Sequence changes in a nanobody modeled against an alphaproteobacterial transferase

The starting design is a 125-residue nanobody that sits mainly through its CDR3 loop on a transferase from Alphaproteobacteria, possibly one domain of that enzyme. All structures and effects described here are predicted, and none comes from a binding measurement. Residues are numbered sequentially along each chain, not by an antibody scheme.

Target sequence: MIRITPGLLQTLTAKGVECHLTADKDHVSPNACFEPPCGVKRLDFMHSSRLGAFSYGVSGFVSETTIGRYVSMGEMVQIGRGAHPILWMSTSPFFYAYGGGMFGVGHDFPDADRYHAFRPGPPGTIPVRNPRTMPDVLVATEIGHDVWVGHGAFIGQGVKVGNGAVVAGHSVVVKDVPDYAIVAGNPAEIKGFRFGPKQIAALLELEWWNYAPWQLEGVPFGEIDAAIARLQQIVPHLSRYEPGWVRVGDLSP

Starting design: QVQLVESGGGSVQAGGSLRLSCVASGDTFKLRTMGWFRQAPGKEREGVAALSTDDGTTYYADSVKGRFTVSLDNAKNTVYLQMNSLKPEDTALYYCAATRLRYYPSLDPEWYSYWGQGTQVTVSA

This is the structural model for those sequences.
């Protein structure tokens, strides 16, 4: 984790990355990557997380998650959170956190030396039934393009959210979400799809999110069938928008 | 821009086996689900088996579970349907289908965009 400085914020802003994290207080992963222009705002980016162009989130937590283009995320989203092992003897991290020393405590309590020395065992030696539920192991989470993640939504570690999906506010998503599906609830379930199958197939083939908004000028954005027809006419003649990536660890402090 | 070509159909006696093949060509890069459908005379088209190309997850209609196996050879862009313990009720025109829809492997033909022309399977009593 790199501490955010006023200089880092200025550099991110100049490179097309809006960041509202607090200088000299908040941290960001050196492996975080941003495709300009995008809005980090008050999102905490952990590990090798990525945010695509024209995407933003208002606030919350993102860990080891690839986020596509044109994604909208509300306040207090929780993305890529791991689970505790419910099929083990205990759900306690004392029995799977191989680094030890879970608490920032001193030595003036009973058996403190045994506490500080305890380790559950070498990493990767504990057998698991499902690798996606492996505790203390990073599993990549994926959010596609043109996804709307509502306020307060939870998206579990390793979940894949398809292109164009809608995750309703305060939903708890623990299963993969199909392209263009609308999911809601705890646990989240498919409530419907944004469009019919032919419209979805056309949008997935077009991959219009490979282009910047100014390249799509003249598309009737509010009328889906007319928009698809216009995109089919223009997309074969467009060059992909490729602004490159800003990796935090490559920036001068 | 995707072409699907089925083969391996034919006539067999009840209790026999057949292996269907479906070769995908053209713009196949983002085909996320491939499936087998069938249509008997006078009946609607129904899903038989499907496979997610992302993680290999398979889905089967209840009528074929334990008898049919769907598999994929990524190197050849070919999906297979191994049909064992065939019954006269399995007689149908078998279609290969594909969709770019991710994370929803389905036996519902509505969600499939690309279709082969079909291969006939006939099972004699």
């Amino acid at each position: 984790m790199i501490r955010i400085t006023p200089g880092l914020l200025q550099t991110l802003t100049a490179k097309g990355v809006e960041c509202h994290l607090t200088a000299d207080k908040d941290h960001v992963s050196p492996n975080a990557c941003f495709e300009p222009p995008c809005g980090v705002k008050r999102l905490d980016f952990m590990h090798s997380s990525r945010l695509g162009a024209f995407s933003y989130g208002v606030s919350g937590f993102v860990s080891e998650t690839t986020i596509g283009r044109y994604v909208s995320m509300g306040e207090m989203v929780q993305i890529g959170r791991g689970a505790h092992p419910i099929l083990w003897m205990s759900t306690s991290p004392f029995f799977y956190a191989y680094g030890g020393g879970m608490f920032g405590v001193g030595h003036d309590f009973p058996d403190a030396d045994r506490y500080h020395a305890f380790r559950p065992g070498p990493p990767g030696t504990i057998p698991v039934r499902n690798p996606r539920t492996m505790p203390d192991v990073l599993v990549a989470t994926e959010i596609g393009h043109d996804v709307w993640v509502g306020h307060g939504a939870f998206i579990g570690q390793g979940v894949k959210v398809g292109n164009g999906a809608v995750v309703a506010g305060h939903s708890v998503v623990v299963k993969d979400v199909p392209d263009y599906a609308i999911v809601a609830g705890n646990p989240a379930e498919i409530k419907g799809f944004r469009f019919g199958p032919k419209q979805i197939a056309a949008l997935l083939e077009l991959e219009w999110w490979n282009y910047a908004p100014w390249q799509l000028e003249g598309v009737p954005f509010g009328e889906i069938d007319a928009a698809i027809a216009r995109l089919q006419q223009i997309v074969p003649h467009l060059s992909r928008y490729e602004p490159g990536w800003v990796r935090v660890g490559d920036l001068s402090p | 821009q995707v072409q699907l070509v089925e083969s391996g159909g034919g006539s067999v006696q009840a209790g026999g086996s057949l292996r269907l093949s479906c070769v995908a060509s053209g713009d196949t890069f983002k085909l996320r689900t491939m499936g087998w459908f069938r249509q008997a005379p006078g009946k609607e088209r129904e899903g038989v088996a499907a496979l997610s190309t992302d993680d290999g997850t398979t889905y089967y209609a209840d009528s074929v579970k334990g008898r049919f196996t769907v598999s994929l050879d990524n190197a050849k862009n070919t999906v297979y349907l191994q049909m064992n313990s065939l019954k006269p009720e399995d007689t149908a025109l078998y279609y290969c289908a594909a969709t770019r829809l991710r994370y929803y492997p389905s036996l519902d033909p509505e969600w499939y965009s690309y279709w082969g022309q079909g291969t006939q399977v006939t099972v004699s009593a």

The binder's Arg102 forms salt bridges with target Glu142 and Asp179 and also hydrogen-bonds to Asp179 through the backbone. Binder Tyr103 hydrogen-bonds to Glu142 and lies against the target loop residues Lys160, Gly162, Asp176 and Val177, while binder Tyr104 covers Pro178 and Phe193. Along a target helix, the binder's Trp111 rests on Pro197, Ile200 and nearby Phe193, its Arg100 meets Leu204, and its Tyr114 hydrogen-bonds to Glu205. In CDR1, Lys30 pairs with target Glu207, and Asp27 lies near the like charge of Glu205. All changes below are made in the binder.

(1) The first variant modeled is Arg102→Asn + Tyr103→Leu + Tyr114→Leu, and it appears to impair binding severely. It cannot be placed reliably on the target, so its contacts are unknown. Asparagine lacks the charge that paired with target Glu142 and Asp179, and neither leucine can replace a tyrosine's hydrogen bond. Any of these losses could contribute.

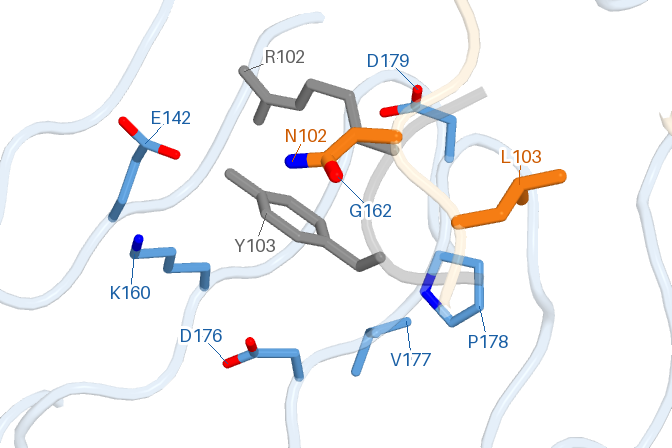
Arg102→Asn and Tyr103→Leu, laid onto the earlier design's pose near target Glu142, Lys160 and Asp179, with old side chains gray, new ones orange and target residues blue. Only one of the repeated predictions is pictured each time, with dashes for its possible hydrogen bonds; the text goes by what most predictions agree on, which may be fewer bonds.

(2) According to the prediction, Tyr103→Lys + Trp111→Phe makes the binder far worse at holding the target. No dependable binding position emerges. Lysine replaces a flat ring with a flexible, charged chain beside target Lys160, and phenylalanine offers less surface to Phe193, Pro197 and Ile200. Both are plausible causes.

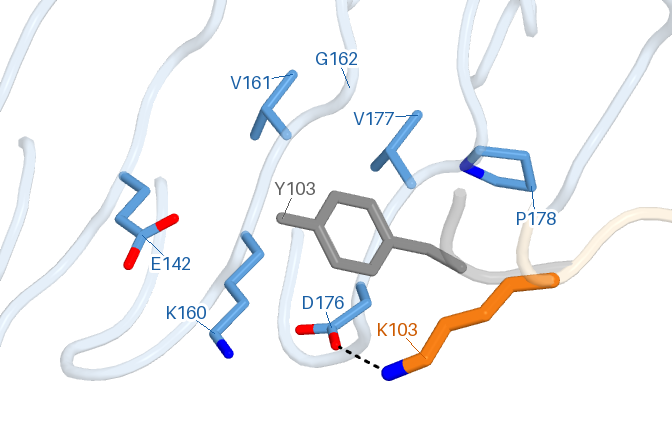
Tyr103→Lys with target Glu142, Lys160, Gly162, Asp176 and Val177.

(3) With Thr28→Ile + Asp54→Glu + Tyr104→Leu, predicted affinity increases over the starting design. Leu104 only grazes target Pro178 and Phe193, and positions 28 and 54 have no lasting contact before or after. Binder Arg100, however, gains a salt bridge with Glu207 and a hydrogen bond to the Leu204 backbone. The smaller residue at 104 may let CDR3 settle differently, though its effect is not isolated. All three changes are carried forward.

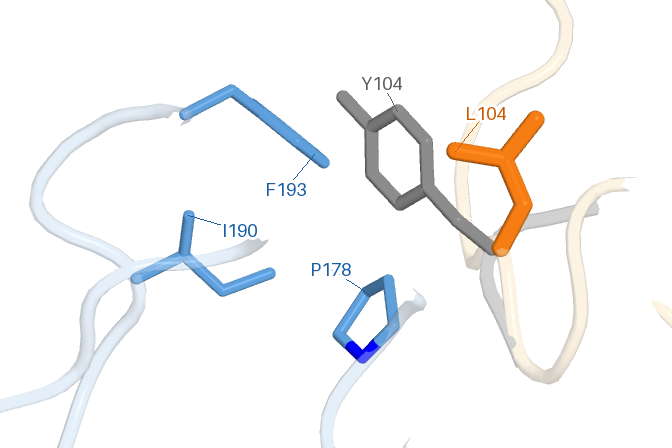
Tyr104→Leu with target Pro178, Ile190 and Phe193.

(4) Modeled next is Phe29→Ser + Glu54→Asp + Leu104→Phe, which appears to weaken binding greatly relative to the best design so far. The arrangement of the complex becomes uncertain. Asp54 restores a starting residue, and Phe104 resembles the original tyrosine beside target Pro178 and Phe193. Phe29 had no steady target contact, but it may support the CDR1 fold in a way serine cannot.

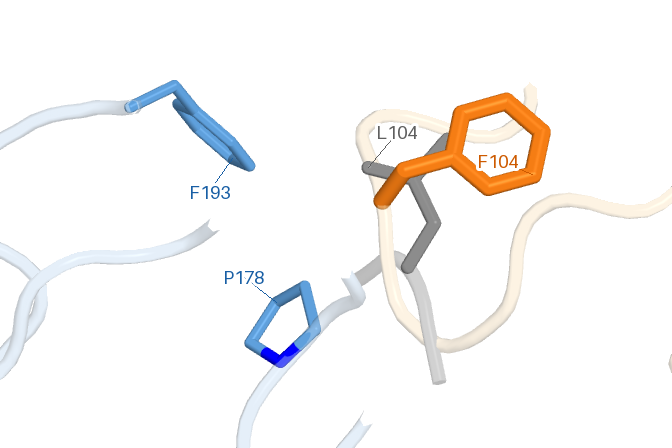
Leu104→Phe with target Pro178 and Phe193.

(5) The prediction for Asp55→Gly + Leu104→Asn + Tyr114→Asp is a much poorer hold on the target. The binder finds no well-defined placement. Glycine removes the salt bridge that Asp55 makes with target Lys160, although it also removes a like charge near Asp176. Asn104 brings a polar group toward nonpolar Pro178 and Phe193, and Asp114 may be repelled by Glu205.

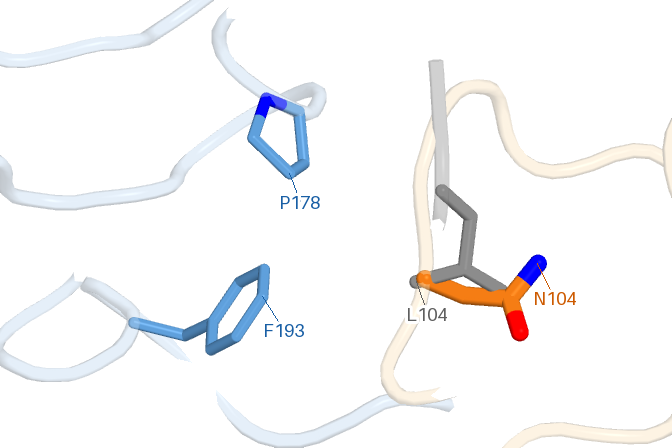
Leu104→Asn with target Pro178 and Phe193.

(6) For Lys30→Thr + Arg102→Thr + Leu104→Met, computed affinity falls far below that of the best design so far. The modeled geometry is unreliable. Lys30 and Leu104 touched the target only lightly, whereas Arg102 paired with Glu142 and bonded to Asp179. Its replacement by a short, neutral, branched side chain is therefore the likeliest cause.

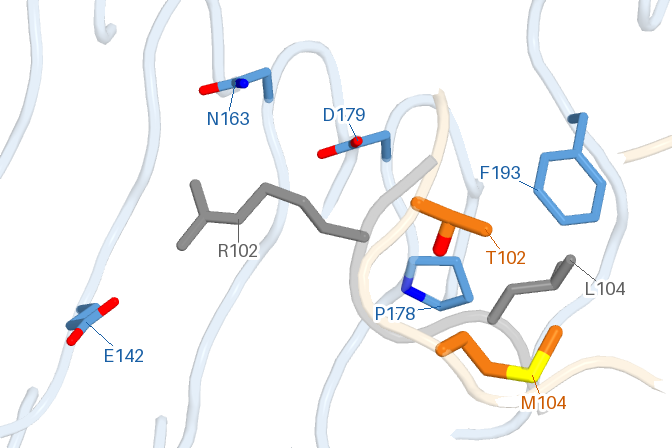
Arg102→Thr and Leu104→Met, laid onto the earlier design's pose near target Glu142, Pro178, Asp179 and Phe193.

(7) Here the model carries Arg100→Tyr + Leu101→Trp + Tyr103→Pro, and binding appears heavily impaired. No trustworthy complex results. Tyr100 cannot keep the salt bridges with target Glu205 and Glu207, and tryptophan may crowd the space leucine filled against Asp179 and Leu204. Proline removes the aromatic ring at 103 and constrains the backbone next to Arg102.

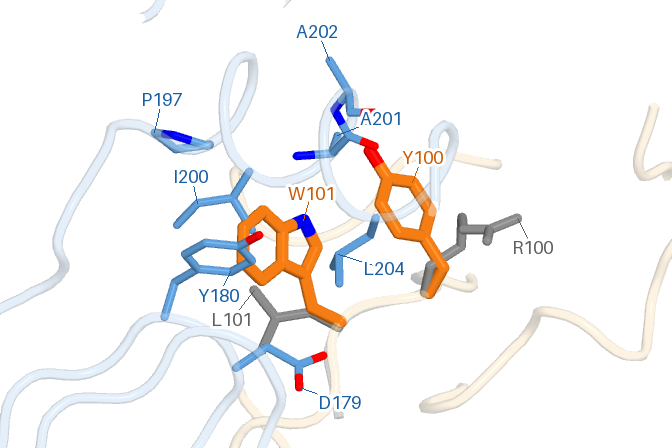
Arg100→Tyr and Leu101→Trp, laid onto the earlier design's pose near target Asp179, Ile200 and Leu204.

(8) By prediction, Leu101→Asn + Arg102→Lys + Leu104→Trp leaves the binder much less able to hold the target. Its position is again unresolved. Lysine keeps the charge that faced target Glu142 but lacks arginine's broad hydrogen-bonding head. Because Asn101 also adds polarity beside Leu204 and Trp104 adds bulk near Pro178, the variant does not show whether lysine alone would serve.

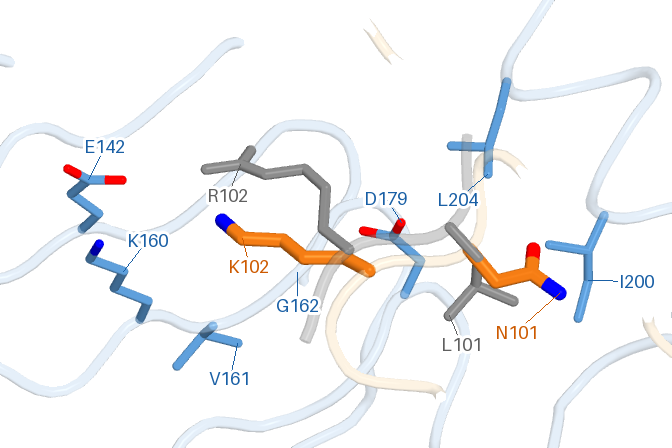
Leu101→Asn and Arg102→Lys with target Glu142, Asp179, Ile200 and Leu204.

(9) In the variant Arg102→Tyr + Leu104→Tyr, expected affinity drops sharply relative to the best design so far. The model settles on no credible binding mode. Tyr104 was compatible with the starting complex, so suspicion falls mainly on position 102, where a neutral ring replaces a cation beside target Glu142 and Asp179.

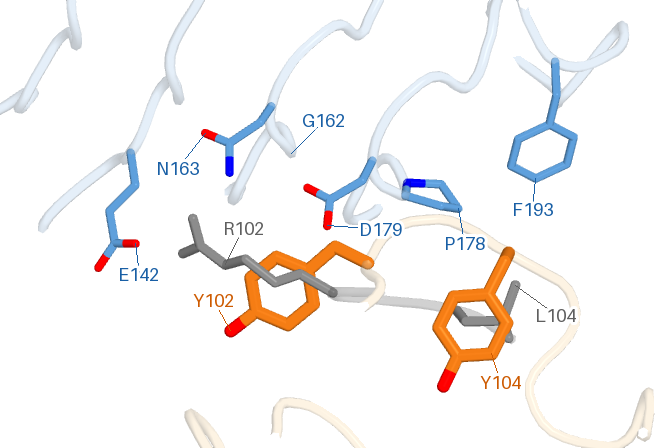
Arg102→Tyr and Leu104→Tyr, laid onto the earlier design's pose near target Glu142, Pro178, Asp179 and Phe193.

(10) The combination modeled in this case is Arg100→Asn + Pro105→Leu + Pro109→Ala, and it appears to enhance binding. Asn100 still rests on target Leu204 but loses arginine's salt bridges and backbone hydrogen bond. Leu105 gives up proline's contacts with Pro178 and Ile190, and position 109 stays clear of the target. Binder Leu104 now sits firmly on Pro178, while Leu101 leaves Asp179. These contacts do not readily explain the gain, though removing two prolines may let CDR3 relax into a better fit. This variant becomes the best design so far.

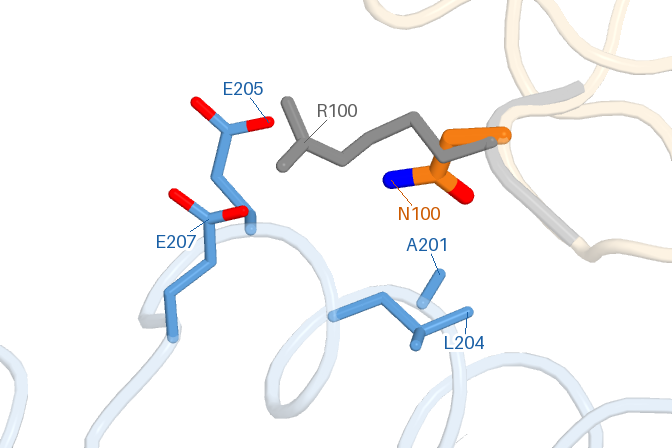
Arg100→Asn with target Ala201, Leu204, Glu205 and Glu207.

(11) According to the model, Lys30→Arg + Leu101→Asn makes the binder worse at holding the target. Arg30 trades lysine's salt bridge with target Glu205 for a hydrogen bond to that residue's backbone. Asn101 stays against Leu204 and adds a hydrogen bond to the Asp179 backbone, while binder Tyr103 loses contact with Val161. The new hydrogen bonds may not repay the loss of a charge pair and a nonpolar partner for Leu204.

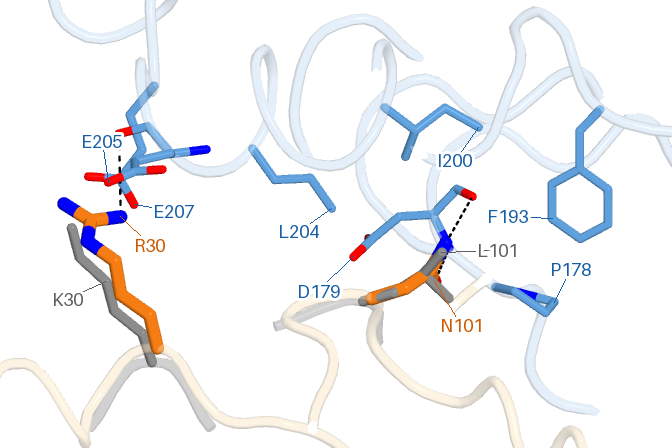
Lys30→Arg and Leu101→Asn with target Asp179, Leu204, Glu205 and Glu207.

(12) With Arg32→Tyr + Asn100→Arg, predicted affinity rises above that of the best design so far. Position 32 has no steady target contact in either form. The restored Arg100 forms a salt bridge with target Glu205, where asparagine had rested on Leu204. Binder Lys30 shifts its salt bridge from Glu205 to Glu207, and Tyr114 gains a hydrogen bond to Glu205. Giving each glutamate a positive partner plausibly helps, and suggests that variant 10 improved through its proline replacements. Both changes are kept.

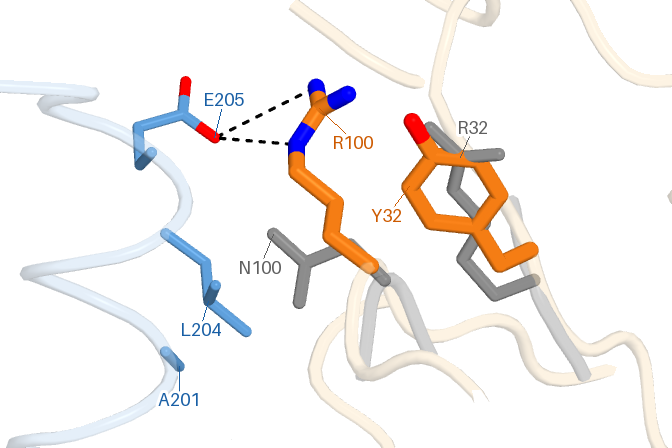
Arg32→Tyr and Asn100→Arg with target Ala201, Leu204 and Glu205.

(13) Modeling Tyr103→Ile + Tyr114→Gln indicates strongly impaired binding. Ile103 retains target Lys160, Asp176 and Val177 and picks up Pro178, but no longer reaches Val161 or Gly162. Gln114 merely brushes Glu205, where tyrosine made a hydrogen bond. Both positions may need the reach and flat shape of tyrosine.

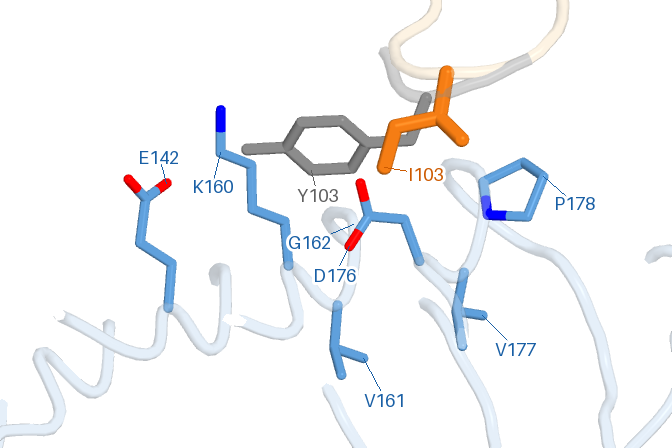
Tyr103→Ile with target Lys160, Val161, Gly162, Asp176, Val177 and Pro178.

(14) As predicted, the binder carrying Arg100→Tyr + Tyr114→Trp holds the target far less well. Tyr100 lies against target Leu204 and Glu205 without a salt bridge, and Trp114 makes no lasting contact. Glu205 thus loses both polar partners, which probably outweighs the disappearance of its unfavorable approach to binder Asp27.

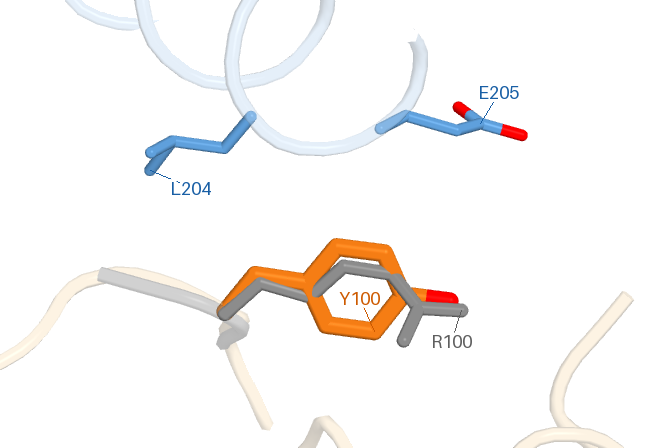
Arg100→Tyr with target Leu204 and Glu205.

(15) For Leu101→Ala + Tyr114→Lys, computed affinity is far lower than for the best design so far. Ala101 scarcely reaches target Asp179 and Leu204, whereas leucine sat against Leu204. Lys114 replaces tyrosine's hydrogen bond to Glu205 with a salt bridge, and binder Asp27 no longer lies close to that glutamate. The charge pairing looks favorable, so the lost leucine packing or tyrosine ring is the more likely cause.

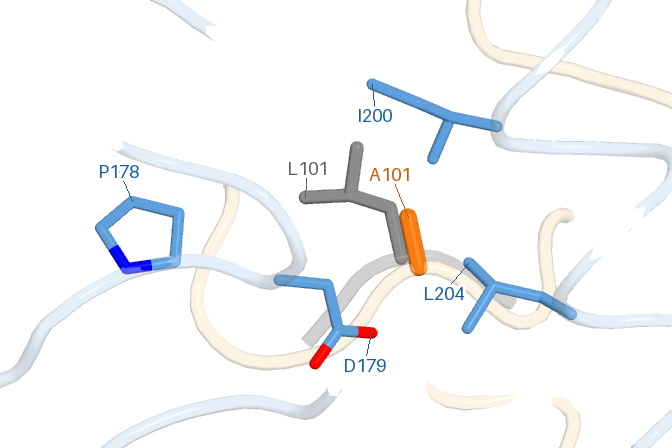
Leu101→Ala with target Pro178, Asp179, Ile200 and Leu204.

The best design overall is variant 12, which has a confidently modeled interface and is predicted to bind far better than the starting design. It carries Thr28→Ile + Arg32→Tyr + Asp54→Glu + Tyr104→Leu + Pro105→Leu + Pro109→Ala. Of these residues, only Leu104 steadily touches the target, so much of the gain may be indirect.

Final design: QVQLVESGGGSVQAGGSLRLSCVASGDIFKLYTMGWFRQAPGKEREGVAALSTEDGTTYYADSVKGRFTVSLDNAKNTVYLQMNSLKPEDTALYYCAATRLRYLLSLDAEWYSYWGQGTQVTVSA

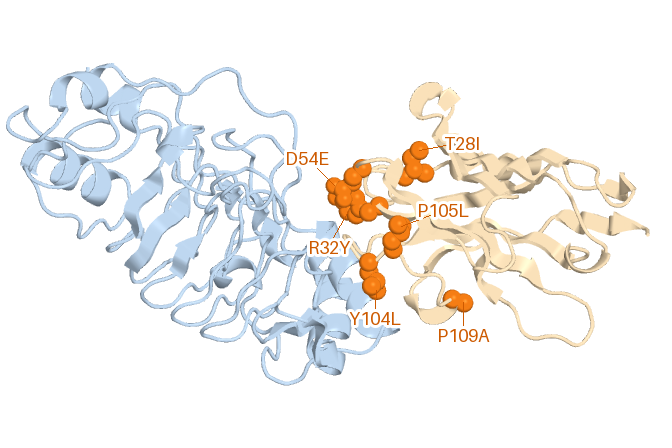
The whole final complex, with the target pale blue, the binder pale orange and side chains that differ from the start as orange spheres.

The predictions favor a binder whose CDR3 spans the target's loops and the adjoining helix. On the loop side, they favor arginine at binder position 102, with backbone hydrogen bonding to Asp179, and tyrosine at 103 across Lys160, Val161, Gly162, Asp176 and Val177. The nonpolar surface is best met by Leu101 on target Leu204, Leu104 on Pro178, and Trp111 on Phe193, Pro197 and Ile200. At the acidic end, the favored arrangement directs binder Arg100 and Tyr114 to Glu205 and Lys30 to Glu207, although Asn100 is tolerated. The predictions argue against replacing Arg102, Tyr103 or Tyr114, shrinking Leu101 or making it polar, and trading packing for extra polar contacts. Since every variant combines changes, these preferences remain inferences about individual positions.